A binder for this site on the DUF2787 domain-containing protein from Enterobacterales had to cover a patch of leucines and aromatic rings while accommodating the charged side chains around it and the exposed backbone of a glycine-containing loop. All structures and binding effects described here came from computation, not experiment.

Target sequence: MNCILPLQRGFIGILEKHRKPGECILNFRSPDYSPEGGYRPVEIRLVGDALDYITEFAYFGVWPELEKSLDFDFGQGIGFQPLTGCTDIRRYHELFQLWQRNFTAYYRAGVYEVKP

Starting minibinder, 94 residues: MERLIRILKAAIRRFKEALEEALEEGGEMSDEKMAEHISVIFYLAVQIAPFAYLAGDKKVRREMEELIRILEEIARTKDVKAALEALSRFRISR

Structure prediction before any mutation:
Amino acid sequence: MNCILPLQRGFIGILEKHRKPGECILNFRSPDYSPEGGYRPVEIRLVGDALDYITEFAYFGVWPELEKSLDFDFGQGIGFQPLTGCTDIRRYHELFQLWQRNFTAYYRAGVYEVKP
Amino acid sequence: MERLIRILKAAIRRFKEALEEALEEGGEMSDEKMAEHISVIFYLAVQIAPFAYLAGDKKVRREMEELIRILEEIARTKDVKAALEALSRFRISR
């Protein structure tokens, strides 16, 4: 599994467990997530052995629609958060390590339903 | 939630230390370095707030909302001295 930022073994294991040959998009969703709280949905795209992007979504403001809350676009080299906007993804190294640890912990706790 | 709060406190401490160093060295911090610190702290605050809400911890929820507002102002002004003052006054009840 290839990425321009370091990948943690636990996160790699999750991706390998659920991936399909070629291109795939994995959706990790908690059935309890709502505008009031819970585990945010995550979409991950893999292209061959490459991690293409990771997008976490959330409800914001008064609108009942999910919006991007965090985006690691490895294909374009861009990181995104609403507060800081688009940034060179290499500035997100520490954030990505933290995100991987949190995501892996949530996954192991059984909070996600994984959907193709 | 308690583990995330510990990590948040450490991230805030690191940002304050970097701001103090910047003040001692002429009062400037690059926009990129500031955004790195803000992005970590912002992520943690937005992860904690909904869990505090669901747990009925109104105090922690309000504290995370306050921290987000502080970060928004820091990102807007990029004022090193004001950022340090705001973060130094900020307290987490847990």

The binder met the target mainly through helix 2, with support from helices 1 and 3. Each variant was made from, and compared with, the best design so far, called the baseline.

## Variant 1: Phe42

Phenylalanine 42, which lay on helix 2 against the target's Leu83, was mutated to tyrosine. Predicted binding was essentially unchanged, and the baseline stood. Tyr42 kept the same contact, suggesting that the added hydroxyl contributed little.

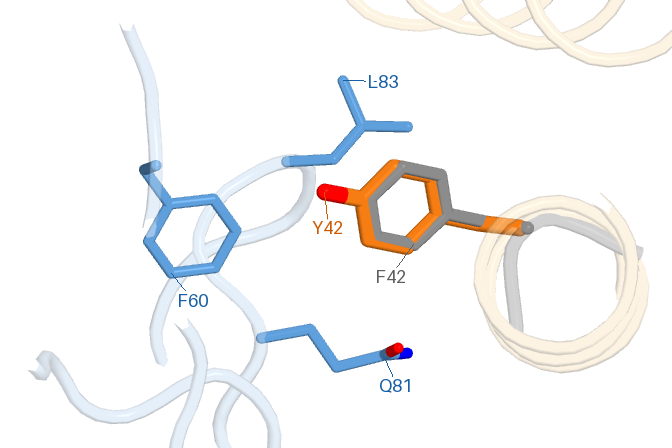
Phenylalanine 42 (gray) to tyrosine (orange), with target Phe60, Gln81 and Leu83 (blue). Only one of the repeated predictions is pictured each time, with dashes for its possible hydrogen bonds; a bond that most other predictions lack is treated as absent in the text.

## Variant 2: Lys33

Lysine 33 to serine shortened a helix 2 side chain that only grazed target Arg91. The variant ranked about level and was not kept. Serine was equally peripheral, and new contacts elsewhere, binder Ile7 with target Leu98 and a hydrogen bond from the binder's Val46 backbone to target Arg40, brought no evident benefit.

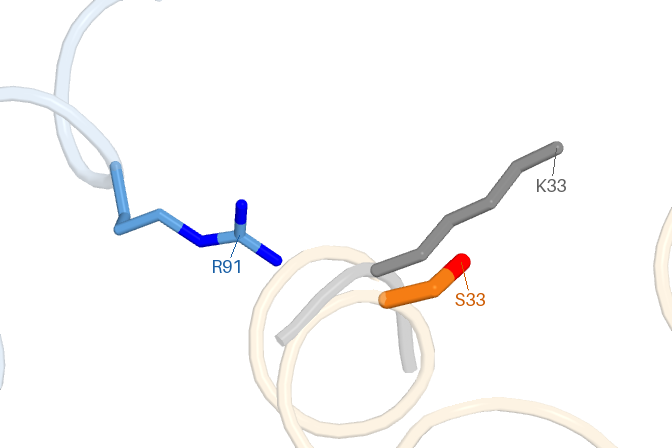
Lysine 33 to serine, beside target Arg91.

## Variant 3: Ile38

On helix 2, isoleucine 38 touched target Leu83 and Thr84 and was changed to leucine. Predicted binding was stronger, making this the baseline. Leu38 rested on Thr84, while binder Ile7 and Ser39 gained contacts with target Leu98 and Tyr92, respectively. Moving the branch away from the backbone may have let the helix settle better.

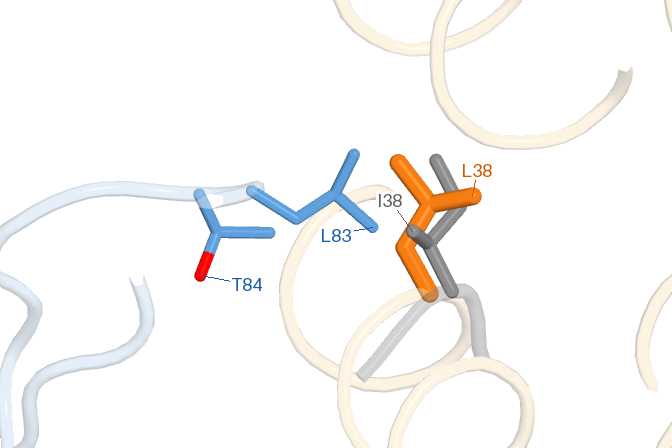
Isoleucine 38 to leucine, with target Leu83 and Thr84.

## Variant 4: Leu38

Leucine 38 to tryptophan placed a double ring where leucine had met target Thr84. The variant ranked far lower, so leucine stayed. No reliable bound arrangement emerged, possibly because the ring was too large for the space.

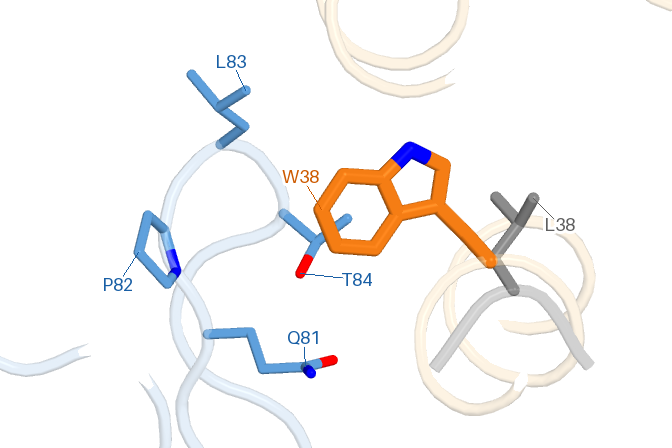
Leucine 38 to tryptophan, near target Gln81, Pro82, Leu83 and Thr84.

## Variant 5: Ile7

Isoleucine 7 of helix 1, in contact with target Leu98, was mutated to aspartate. The predicted effect was positive, and the mutation was carried forward. Asp7 only brushed target Leu98 and Arg101, so packing did not explain the gain, although attraction to the positively charged arginine might have.

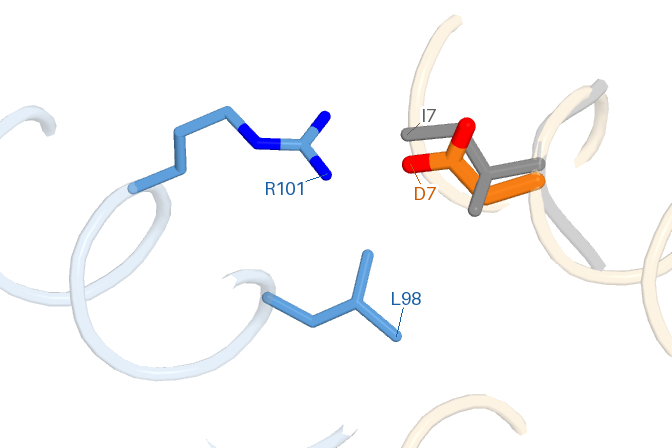
Isoleucine 7 to aspartate, with target Leu98 and Arg101.

## Variant 6: Tyr43

Tyrosine 43 to isoleucine replaced a helix 2 residue that sat among target Leu70, Leu95, Leu98 and Trp99 and hydrogen-bonded to Asn102. Predicted binding was much weaker, and tyrosine was retained. The complex could not be modelled with confidence. Isoleucine, shorter and lacking a hydroxyl, probably left the pocket underfilled and Asn102 without its partner.

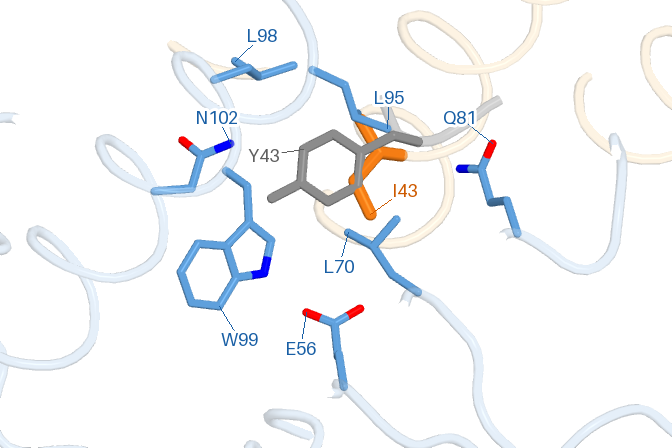
Tyrosine 43 to isoleucine, among target Leu70, Leu95, Leu98, Trp99 and Asn102.

## Variant 7: Leu4

Leucine 4 on helix 1, which just reached target Asn102 and Tyr106, was changed to phenylalanine. This variant ranked lower and was set aside. The ring made fuller contact with both residues, so the contacts alone did not account for the decline.

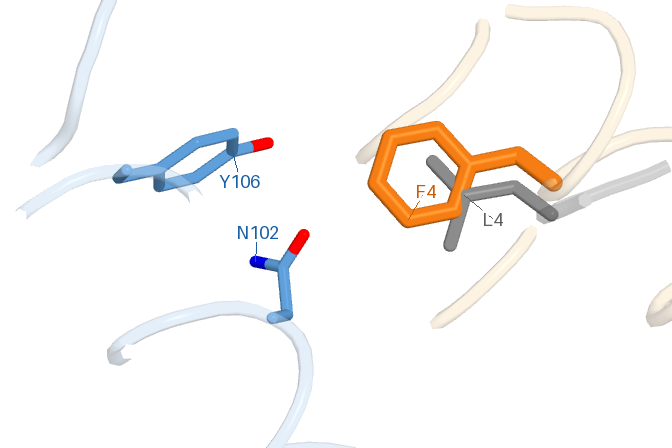
Leucine 4 to phenylalanine, with target Asn102 and Tyr106.

## Variant 8: Phe51

Phenylalanine 51 to glutamine exchanged a helix 2 ring, lying against target Tyr39 and Tyr106, for an amide. Predicted binding strengthened, and Gln51 joined the baseline. It still touched Tyr39 and now hydrogen-bonded to Tyr106, while binder Gln47 gained a hydrogen bond to target Glu56. The amide likely suited these tyrosines by offering both contact surface and a polar partner.

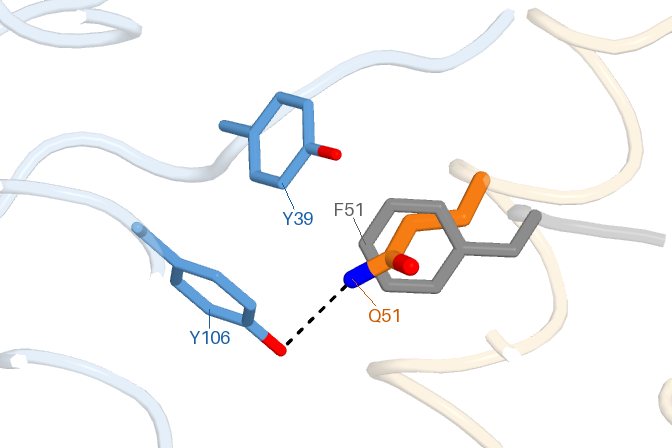
Phenylalanine 51 to glutamine, with target Tyr39 and Tyr106.

## Variant 9: Ala35

Alanine 35, a helix 2 neighbour of target Thr84, was mutated to isoleucine. The variant ranked higher and became the baseline. Ile35 reached target Tyr92 as well as Thr84. The larger hydrophobic group probably filled spare room, outweighing contacts lost along the target's Glu36 to Tyr39 loop segment.

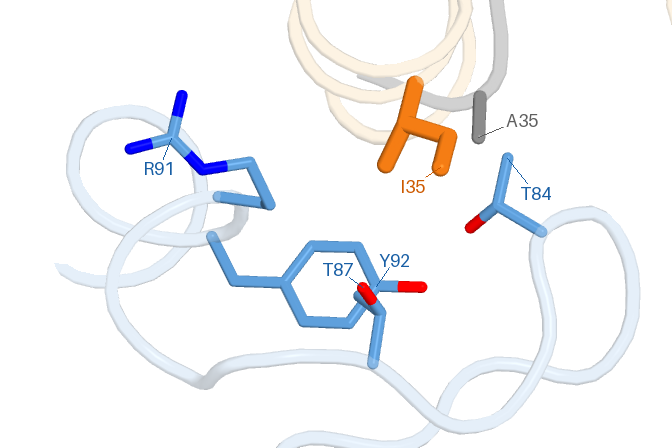
Alanine 35 to isoleucine, near target Thr84, Thr87, Arg91 and Tyr92.

## Variant 10: Arg61

Arginine 61 to asparagine removed a helix 3 charge in marginal contact with target Glu36. The predicted effect was neutral, and arginine remained. Asn61 made no lasting contact with the target, suggesting that this baseline depended little on the position.

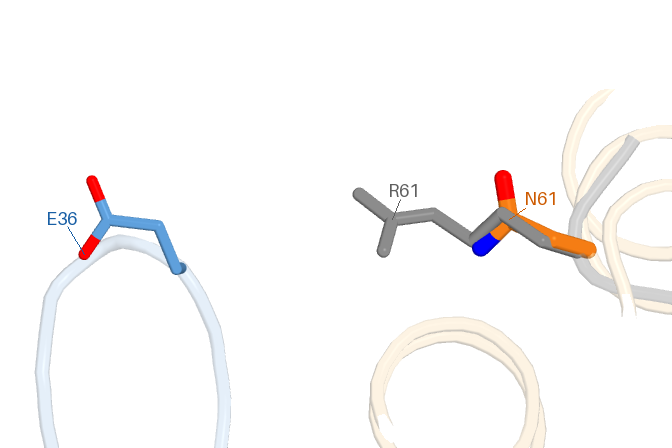
Arginine 61 to asparagine, with target Glu36.

## Variant 11: Pro50

Proline 50, on helix 2 against target Gly37, was changed to aspartate. Binding was predicted to be stronger, and the mutation was adopted. Asp50 touched target Gly37 and Gly38, formed a backbone-to-backbone hydrogen bond with Gly38 and made a salt bridge to Arg40. Binder Leu54 and Arg61 also regained contacts with this loop. Both the negative charge and the release from proline, whose backbone cannot donate a hydrogen bond, plausibly helped.

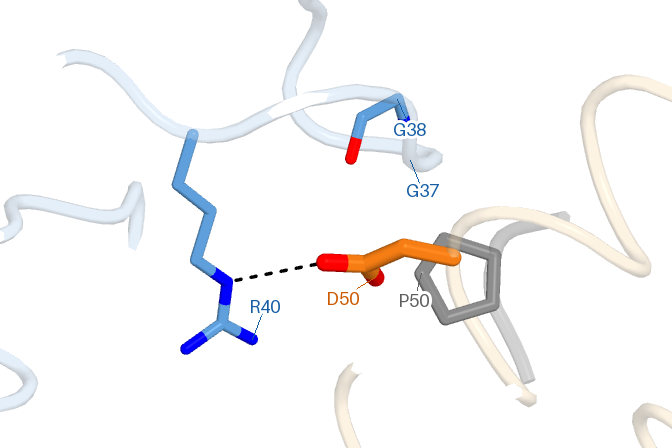
Proline 50 to aspartate, with target Gly37, Gly38 and Arg40.

## Variant 12: Leu4

Leucine 4 to phenylalanine was tried on the updated baseline, where leucine still skimmed target Asn102 and Tyr106. The predicted effect was negative, so leucine stayed. Phe4 lay against Asn102, and binder Val46 lost contact with target Arg40. Two declines in different backgrounds suggested that the ring fitted poorly here.

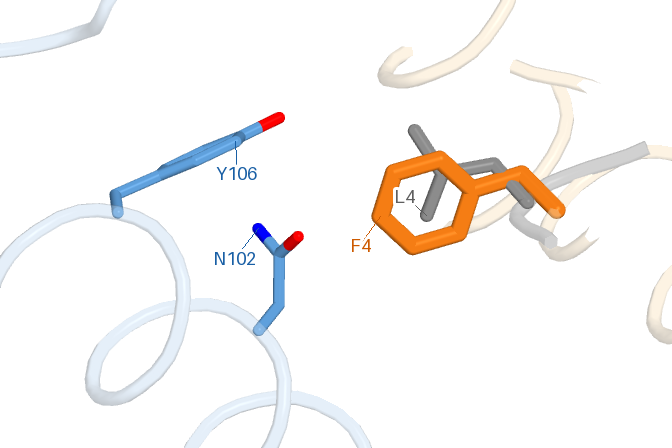
Leucine 4 to phenylalanine, beside target Asn102 and Tyr106.

## Variant 13: Leu44

Leucine 44 of helix 2, which leaned on target Leu98, was mutated to tyrosine. Predicted binding weakened, and the mutation was dropped. Tyr44 still met Leu98, but binder Tyr43 lost its hydrogen bond to target Asn102. The bulkier residue may have disturbed its neighbour's seating.

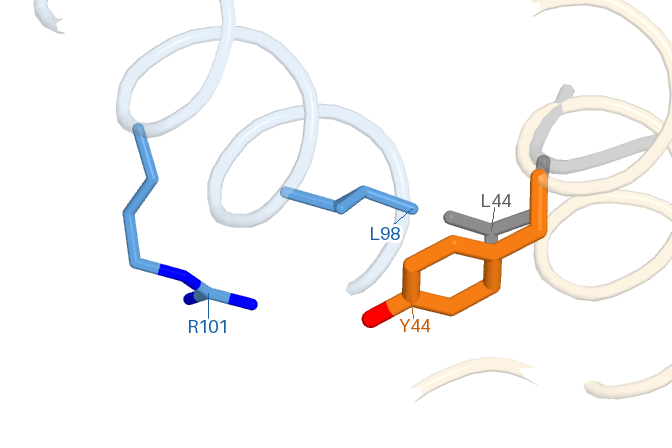
Leucine 44 to tyrosine, with target Leu98 and Arg101.

## Variant 14: Ser39

Serine 39 to histidine enlarged a helix 2 residue that touched target Tyr92 and hydrogen-bonded through its backbone to target Gln81. The variant ranked lower, leaving the baseline in place. His39 kept both interactions, reached target Leu95 and hydrogen-bonded to the backbone of Arg91. However, binder Leu38 and Leu71 both lost contact with target Leu83, as though the ring had wedged that part of the interface open.

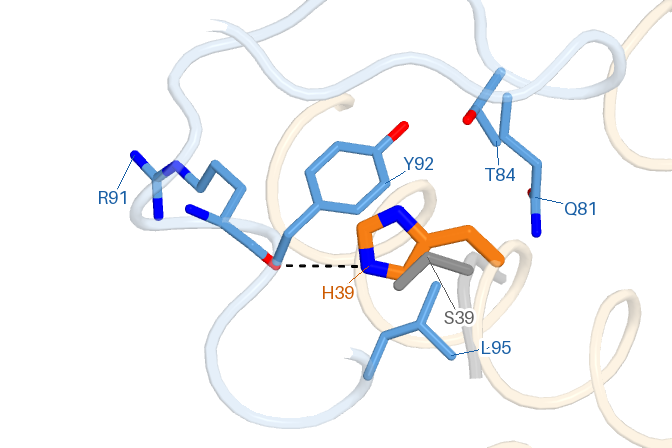
Serine 39 to histidine, among target Gln81, Arg91, Tyr92 and Leu95.

## Variant 15: Val46

Valine 46, on helix 2 against target Arg40, was changed to threonine. The ranking hardly moved, and valine was kept. Thr46 touched the arginine only lightly, but its similar shape probably made the exchange tolerable.

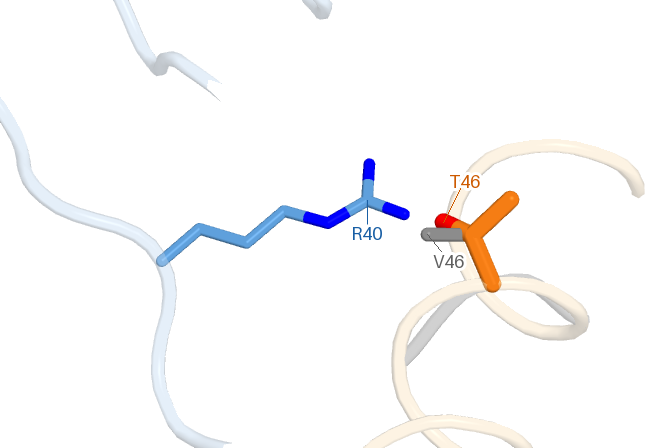
Valine 46 to threonine, beside target Arg40.

## Variant 16: Glu32

Glutamate 32 to glutamine neutralized a helix 2 side chain lying along target Arg91. Predicted binding stayed about the same, and the baseline was retained. Gln32 preserved the contact, so the charge appeared dispensable, perhaps because binder Glu36 already paired with that arginine.

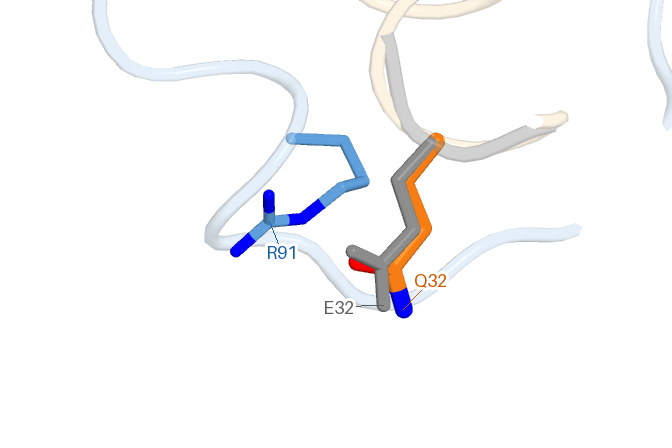
Glutamate 32 to glutamine, beside target Arg91.

## The resulting design

The best design was variant 11, which ranked far higher than the start. It combined isoleucine 7 to aspartate, alanine 35 to isoleucine, isoleucine 38 to leucine, proline 50 to aspartate and phenylalanine 51 to glutamine.

Final sequence: MERLIRDLKAAIRRFKEALEEALEEGGEMSDEKMIEHLSVIFYLAVQIADQAYLAGDKKVRREMEELIRILEEIARTKDVKAALEALSRFRISR

In its confidently predicted interface, binder Asp7 formed a salt bridge with target Arg101, binder Ile35 lay against target Thr84 and Thr87, and binder Leu38 met target Leu83.

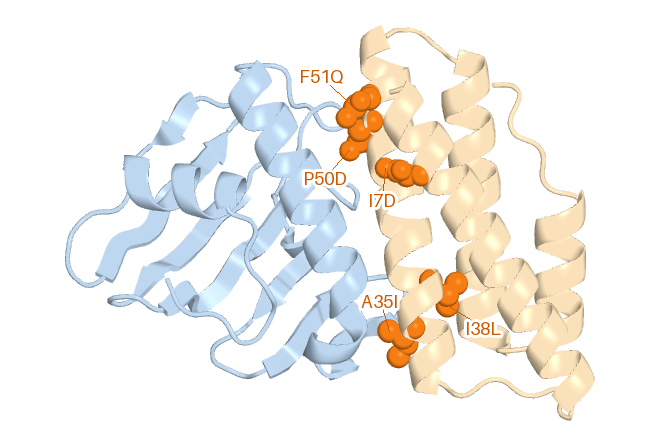
The final complex, with the target pale blue, the binder pale orange and side chains that differ from the start as orange spheres.

The predictions favored a tyrosine at binder position 43, seated in the target's hydrophobic pocket and hydrogen-bonded to Asn102, supported by medium-sized aliphatic residues at 35, 38 and 44 and a small residue at 39. Around this core, they favored polar side chains matched to target partners: aspartate at 7 for Arg101, aspartate at 50 for Arg40 and the adjoining loop, and glutamine at 51 for Tyr106. Binder positions 32, 33, 42, 46 and 61 tolerated the one substitution tried at each.

The changes to avoid, according to the predictions, were above all isoleucine in place of Tyr43 and tryptophan at 38, followed by bulky rings at 4, 39 and 44, even where they added contacts.